Ranking nanobody variants against a putative pterin-4-alpha-carbinolamine dehydratase

The target was a putative pterin-4-alpha-carbinolamine dehydratase from Actinomycetes: MSEKLTDQQVLDAGLTGWATHDDALHVRFDTGDFAKALALVDAIGAVAEELNHHPDLELGWGRVEVHLTSHDVGGITGRDLTLARRIDELATEAGVRASP

The starting nanobody was: QVQLQESGGGLVQAGGSLRLSCTTSGRTENIWVESWFRQAPGEEREFVGAISRSSRSTYYADSVKGRFTISRDNAKNTFYLQMNSLKTEDTAVYYCAAGYLEGARDAIDYFYWGQGTQVTVSS

The two are predicted to dock like this:
């Protein structure tokens, strides 16, 4: 059973590029064009289905924004951290970097 | 914060046995899986085995099945790697780790790591 993590536990996860606010994790990826953004969204979706934990996504030309939270507890849990790391791996494999 | 510390490493003859311990401390209520990895010089960390805290199920890398056993003592917040029938190829630094994803085998899914303990198996 997942429980809401403390701010320190989230910081300790070392999710470089992700911001924490509003009880959620946030990141923006600059992908350079729409095709790459769409491919990244598709890859994120596949991992979300595998983990049975799903993000909110915004897809635009050359960008993907990701928002992670666990609605059942109203905050960030281990499920969010796990998905965030998997998303970072996917972005790295795609040659995409997080926007400052 | 979760902190892990390994102990029990050392030198042992091939065919022998050794038990490693990993003591966990801090906010452990969110941890769902505890595991052992190992790393030989010049190699990447390799999954050894894990125990799911909710089901107490264990799972192992093929290279150690039947020889290594993981168990947990909840009262001591400690989990163990019992290594039997040791081979020289088991020589490595052994790390304990903890994470949130039951069934995880990849290091990326483990968030907390010990500092490592050396196991050397001599012929």

The site was mostly helical. The nanobody's CDR1 loop lay against the target's N-terminal region, from Met1 to Gln9. Its CDR3 loop met target Ala13 and a helical stretch that offered packing surface at Gly78, Leu81 and Thr82, followed by charges at Arg85, Arg86 and Glu89. Residues are numbered sequentially along each chain, without an antibody scheme.

However reasonable they look, the structures and binding effects here were all computed, and none was measured. Each trial made one mutation in the template, meaning the best design so far.

Trial 1 made Phe111Leu in CDR3, where the phenylalanine sat among target Ala13, Leu81, Thr82 and Arg85. Predicted affinity was far lower, and the starting design remained the template. The variant could not be placed reliably on the target, so its contacts were unknown. Leucine may have been too small to span the four residues that the ring had reached.

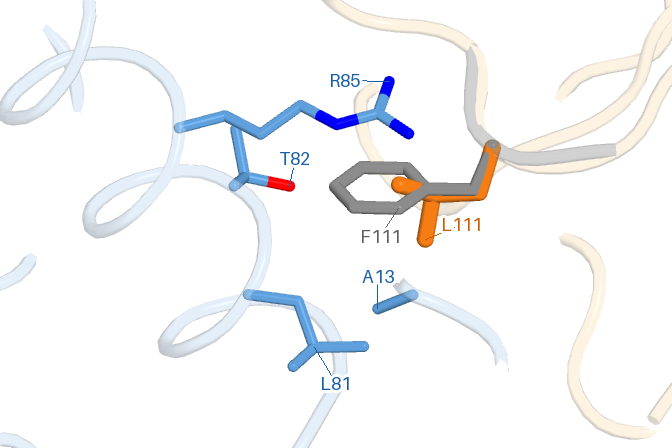
Phe111Leu is laid onto the earlier design's pose, with the old side chain gray, the new one orange, and target Ala13, Leu81, Thr82 and Arg85 blue. Throughout, dashed lines are the polar contacts of just the one model drawn; the text counts only contacts that most of the models share.

In trial 2, Tyr100Asn replaced a CDR3 ring that rested on target Gly78 and Leu81. Computed binding was about the same, and the template was kept. The nanobody took a different pose, with Asn100 against target Ala19 and its backbone hydrogen-bonded to that of Thr20. The tie therefore said little about whether asparagine could do tyrosine's job in the original spot.

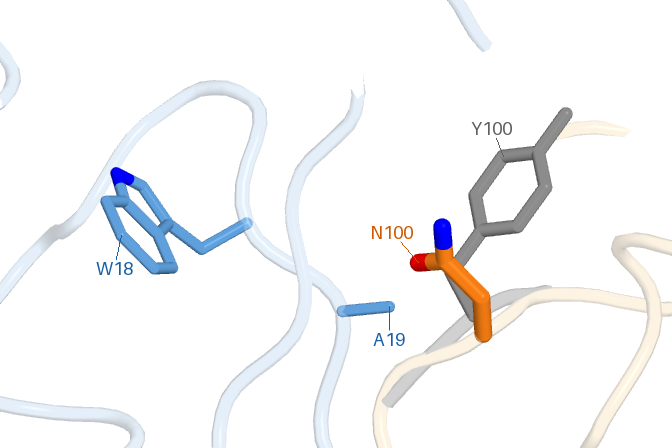
Tyr100Asn is shown near target Trp18 and Ala19, with the old binder laid onto the new pose.

Trial 3 turned to CDR1 with Trp32Glu. The tryptophan lay against target Met1 and Ser2 and gave a hydrogen bond to the Met1 backbone. The variant came out ahead in the prediction and became the template. Glu32 only grazed those two residues, so the contacts did not explain the gain. Chain ends are often mobile, and a bulky ring may have earned little by leaning on one.

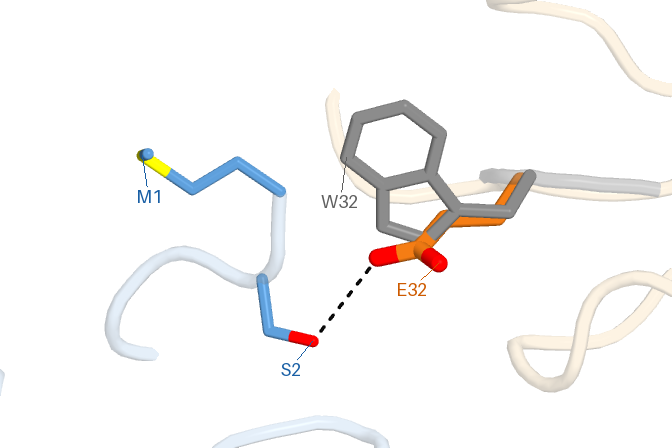
Trp32Glu is shown beside target Met1 and Ser2.

Leu101Gln, in trial 4, changed a CDR3 leucine that was nestled against target Leu51 and Thr82. Computed binding went down, so leucine stayed. Gln101 hardly reached either partner, although binder Asp106 gained a salt bridge to target Arg86. A polar amide was probably a poor match for the nonpolar surface formed by a leucine and a threonine methyl group.

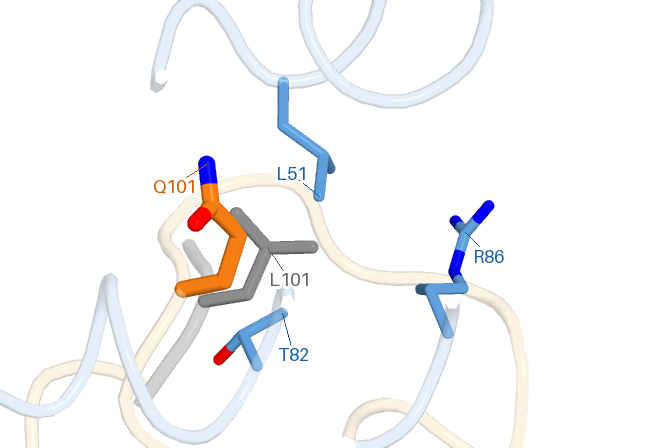
Leu101Gln appears with target Leu51, Thr82 and Arg86.

Trial 5 made Asn30Gly, removing a CDR1 side chain that touched target Leu5 and hydrogen-bonded to Gln9. Predicted affinity was far higher, and Gly30 joined Glu32 in the template. The glycine backbone formed a hydrogen bond to target Glu3. Elsewhere, binder Glu29 gained a backbone hydrogen bond to target Gln9, and binder Tyr112 settled against target Ala13. Glycine takes little room and allows unusual backbone angles, which likely let the loop fit the target more closely.

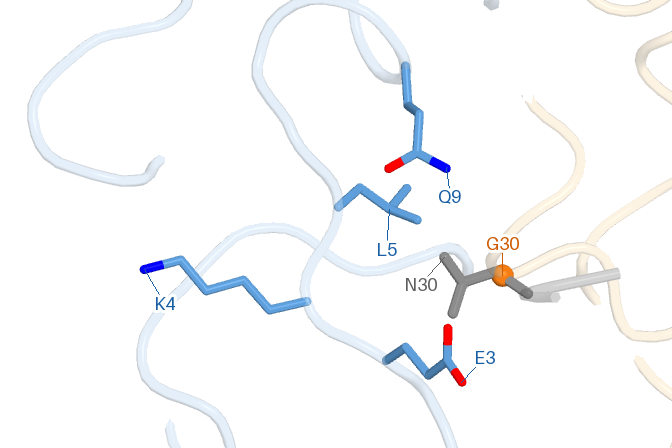
Asn30Gly is shown among target Glu3, Lys4, Leu5 and Gln9.

Trial 6 applied Phe111Leu to this new template, in which the ring still contacted target Ala13, Leu81, Thr82 and Arg85. The variant fell behind in the prediction and was dropped. Leu111 reached only Leu81, and the backbone hydrogen bonds from binder Gly30 to target Glu3 and from binder Ile108 to target Arg85 were lost. This suggested that the ring helped seat both loops as well as filling its own space.

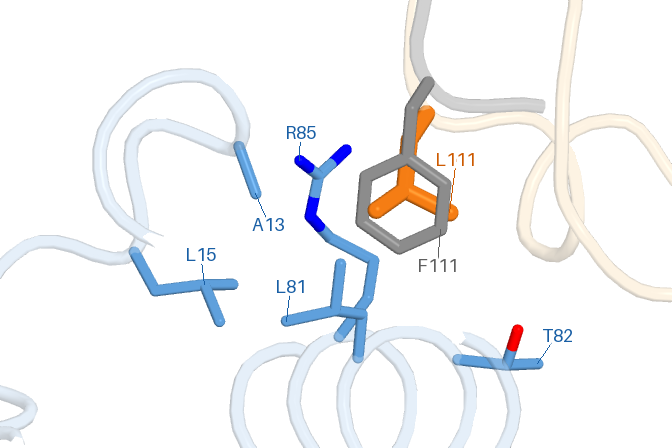
Phe111Leu is drawn with target Ala13, Leu15, Leu81, Thr82 and Arg85.

In trial 7, Tyr100Phe took the hydroxyl off the ring that lay on target Gly78 and Leu81. Predicted affinity was lower, and tyrosine was retained. Phe100 kept both contacts and added target Leu5. However, binder Arg27 lost its contact with target Gln8 and its salt bridge to Asp12, and binder Gln1 lost a backbone hydrogen bond to that same aspartate. The hydroxyl had no evident bonding partner, so its influence may have been indirect, through the way the nanobody sat.

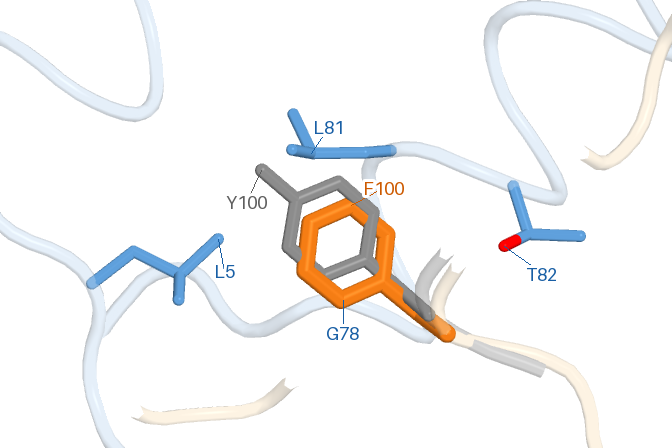
Tyr100Phe is shown against target Leu5, Gly78, Leu81 and Thr82.

Trial 8, Phe111Tyr, added a hydroxyl to the ring surrounded by target Ala13, Leu81, Thr82 and Arg85. Computed binding went down sharply, leaving the template unchanged. No trustworthy pose emerged to show why. One possibility was that this snug, largely nonpolar spot had neither room nor a hydrogen-bond partner for the extra group.

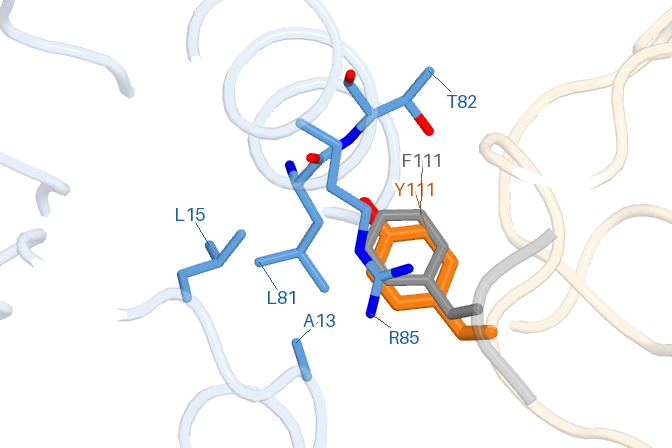
Phe111Tyr appears among target Ala13, Leu15, Leu81, Thr82 and Arg85.

Arg27Lys, in trial 9, exchanged one positive residue for another in CDR1. The arginine ran along target Gln8 and Gln9 and formed a salt bridge with Asp12. Lysine came out behind in the prediction and was not kept. It merely brushed Gln9 and made no salt bridge, while binder Tyr112 came away from target Ala13. Charge alone seemed insufficient, perhaps because arginine's longer reach and flat guanidinium group let it pack and pair at once.

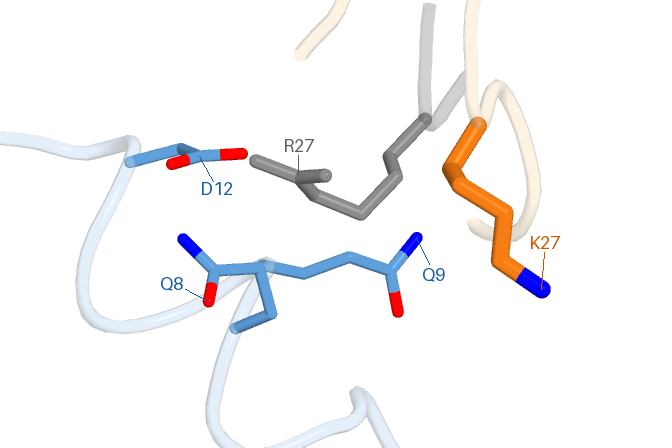
Arg27Lys is shown with target Gln8, Gln9 and Asp12.

Trial 10 made Tyr100Gln, putting a flexible amide where the ring met target Gly78 and Leu81. Predicted affinity was much lower, and the template stood. The variant's placement was too uncertain to read contacts from. Glutamine probably could not replace the ring's broad face, and unlike the asparagine variant, this one showed no convincing alternative pose.

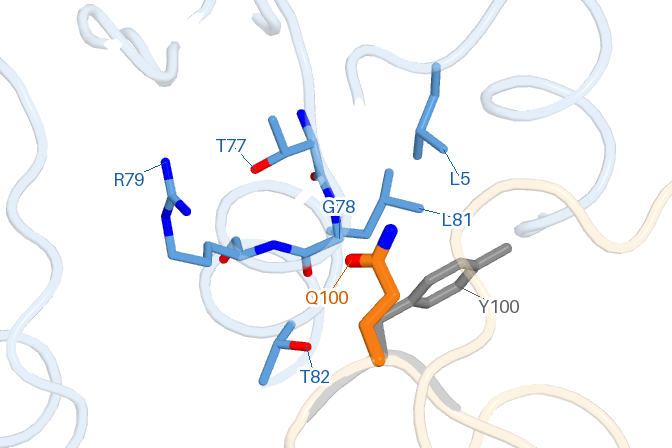
Tyr100Gln is laid onto the earlier design's pose, near target Leu5, Thr77, Gly78, Arg79, Leu81 and Thr82.

In trial 11, Tyr100Leu swapped the same ring, on target Gly78 and Leu81, for a branched nonpolar side chain. This variant came out far behind in the prediction and was set aside. Leu100 still touched both residues, but binder Arg27 lost its packing against target Gln8 and Gln9, and binder Gln1 its bond to target Asp12. Binder Asp109 gained contact with target Thr82, while binder Asp106 paired with target Arg86 but also approached the like charge of Glu50. Covering the local patch was apparently not enough to hold the rest of the interface in place.

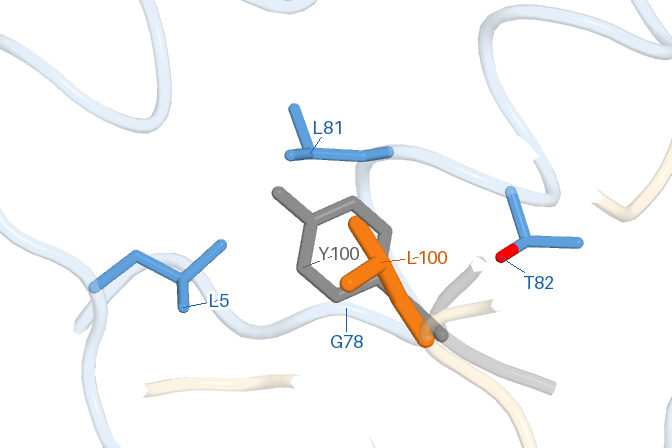
Tyr100Leu is drawn beside target Leu5, Gly78, Leu81 and Thr82.

Trial 12 made Ile108Glu in CDR3. The isoleucine lay across target Arg85, Arg86 and Glu89, with its backbone hydrogen-bonded to Arg85. Computed binding dropped steeply, so isoleucine stayed. Glu108 kept the backbone bond and formed a salt bridge with Arg86, but it also sat against the negative Glu89. That repulsion, along with the loss of nonpolar packing on the arginines, likely outweighed the new pairing.

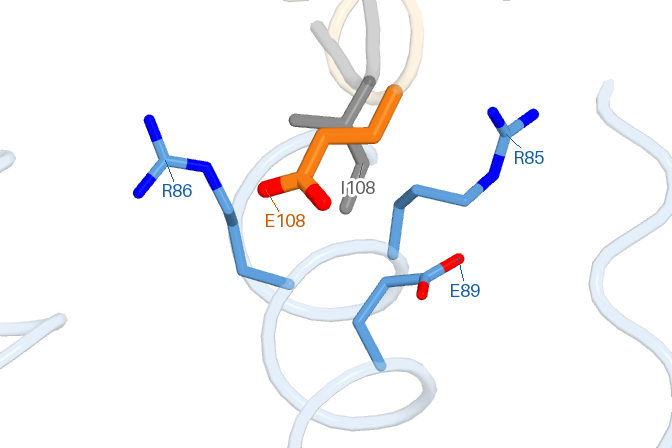
Ile108Glu is shown with target Arg85, Arg86 and Glu89.

Glu29Gly, in trial 13, changed a CDR1 residue that hydrogen-bonded to target Gln9 through both its backbone and its side chain. Computed binding went up, and the mutation was carried into the template. Gly29 kept only the backbone bond. The side-chain bond had apparently been worth little, and a second glycine may have eased the loop's fit or helped by removing a negative charge near target Glu3.

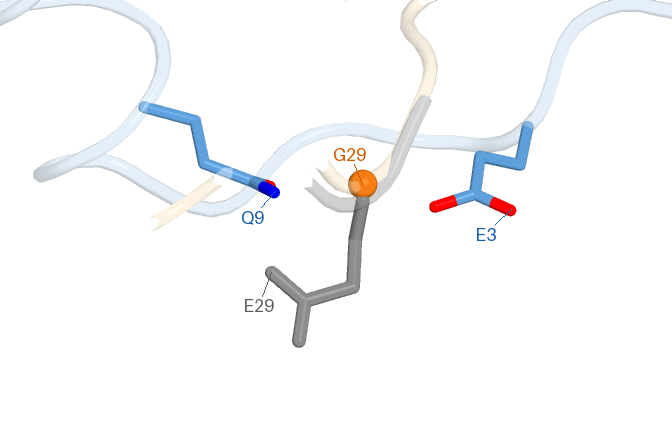
Glu29Gly appears beside target Glu3 and Gln9.

Trial 14 made Gly29Asn at the same position, where glycine's contact was its backbone hydrogen bond to target Gln9. Predicted affinity was lower, and glycine remained. Asn29 preserved that bond and added others to target Glu3 and Gln9. Binder Tyr110 also gained a backbone bond to target Arg85, while binder Tyr112 lost contact with target Asp12. Exposed hydrogen bonds compete with water and may have added little. Since a neutral side chain also trailed glycine, small size or backbone freedom seemed a better explanation than charge alone.

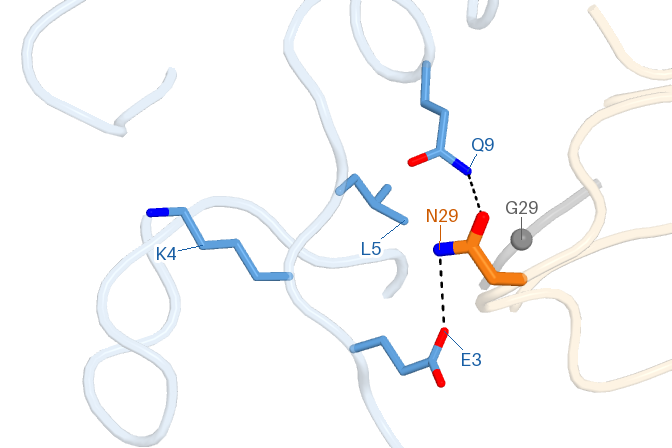
Gly29Asn is shown among target Glu3, Lys4, Leu5 and Gln9.

In trial 15, Phe111Leu was made in the template carrying both new glycines, with the ring again set among target Ala13, Leu81, Thr82 and Arg85. Computed binding went down, and phenylalanine was kept. Leu111 touched only Leu81 and Arg85. Binder Ile108 lost its backbone bond to target Arg85, and binder Tyr112 left target Asp12. Leucine had now trailed in three backgrounds, which pointed to a need for the ring's size and shape.

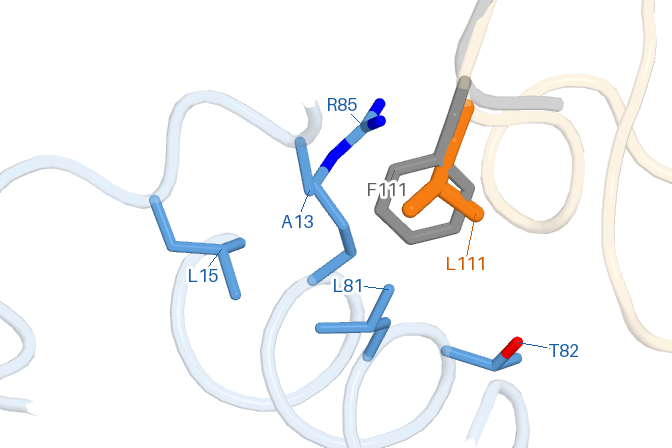
Phe111Leu is shown near target Ala13, Leu15, Leu81, Thr82 and Arg85.

Trial 16, Ile108Trp, put a large aromatic group where isoleucine contacted target Arg85, Arg86 and Glu89 and made its backbone bond to Arg85. The variant came out behind in the prediction and was not adopted. Trp108 rested on Arg85 and Glu89 and hydrogen-bonded to the Arg85 backbone, but its own backbone bond and the Arg86 contact were gone. A compact nonpolar side chain probably fitted among these long charged residues better than a bulky or acidic one.

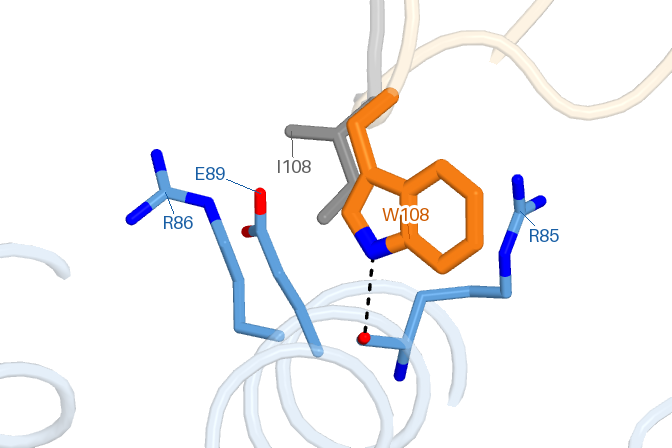
Ile108Trp is drawn with target Arg85, Arg86 and Glu89.

The best design overall came from trial 13 and carried Glu29Gly/Asn30Gly/Trp32Glu. Its predicted affinity was far higher than that of the start, and its interface was modelled with confidence. Its sequence was: QVQLQESGGGLVQAGGSLRLSCTTSGRTGGIEVESWFRQAPGEEREFVGAISRSSRSTYYADSVKGRFTISRDNAKNTFYLQMNSLKTEDTAVYYCAAGYLEGARDAIDYFYWGQGTQVTVSS

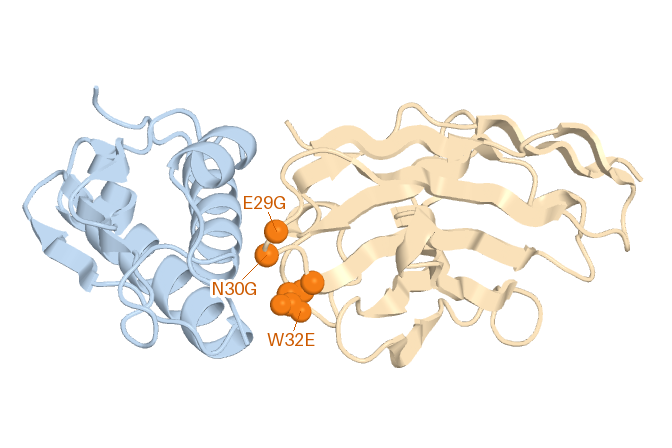
The whole final complex is shown with the target pale blue, the binder pale orange and the side chains that differ from the start as orange spheres.

Against this target, the predictions favored a CDR3 with closely fitted nonpolar and aromatic side chains. Binder Phe111 spanned target Ala13, Leu81, Thr82 and Arg85, and neither leucine nor tyrosine could stand in for it. Binder Tyr100 suited target Gly78 and Leu81, with only asparagine drawing level, in another pose. Binder Leu101 covered target Leu51 and Thr82, and binder Ile108 fitted among target Arg85, Arg86 and Glu89. Binder Asp109 paired with target Arg86 and binder Tyr112 lay on target Asp12 and Ala13, though neither position was varied.

In CDR1, the predictions favored arginine at 27 to reach target Asp12, glycines at 29 and 30 whose backbones bonded to target Gln9 and Glu3, and glutamate over tryptophan at 32. They argued against a polar amide at 101, an acid or a large ring at 108, and side chains added at 29 for extra hydrogen bonds. Even conservative swaps at 27, 100 and 111 lowered predicted affinity, often alongside lost contacts elsewhere in the interface.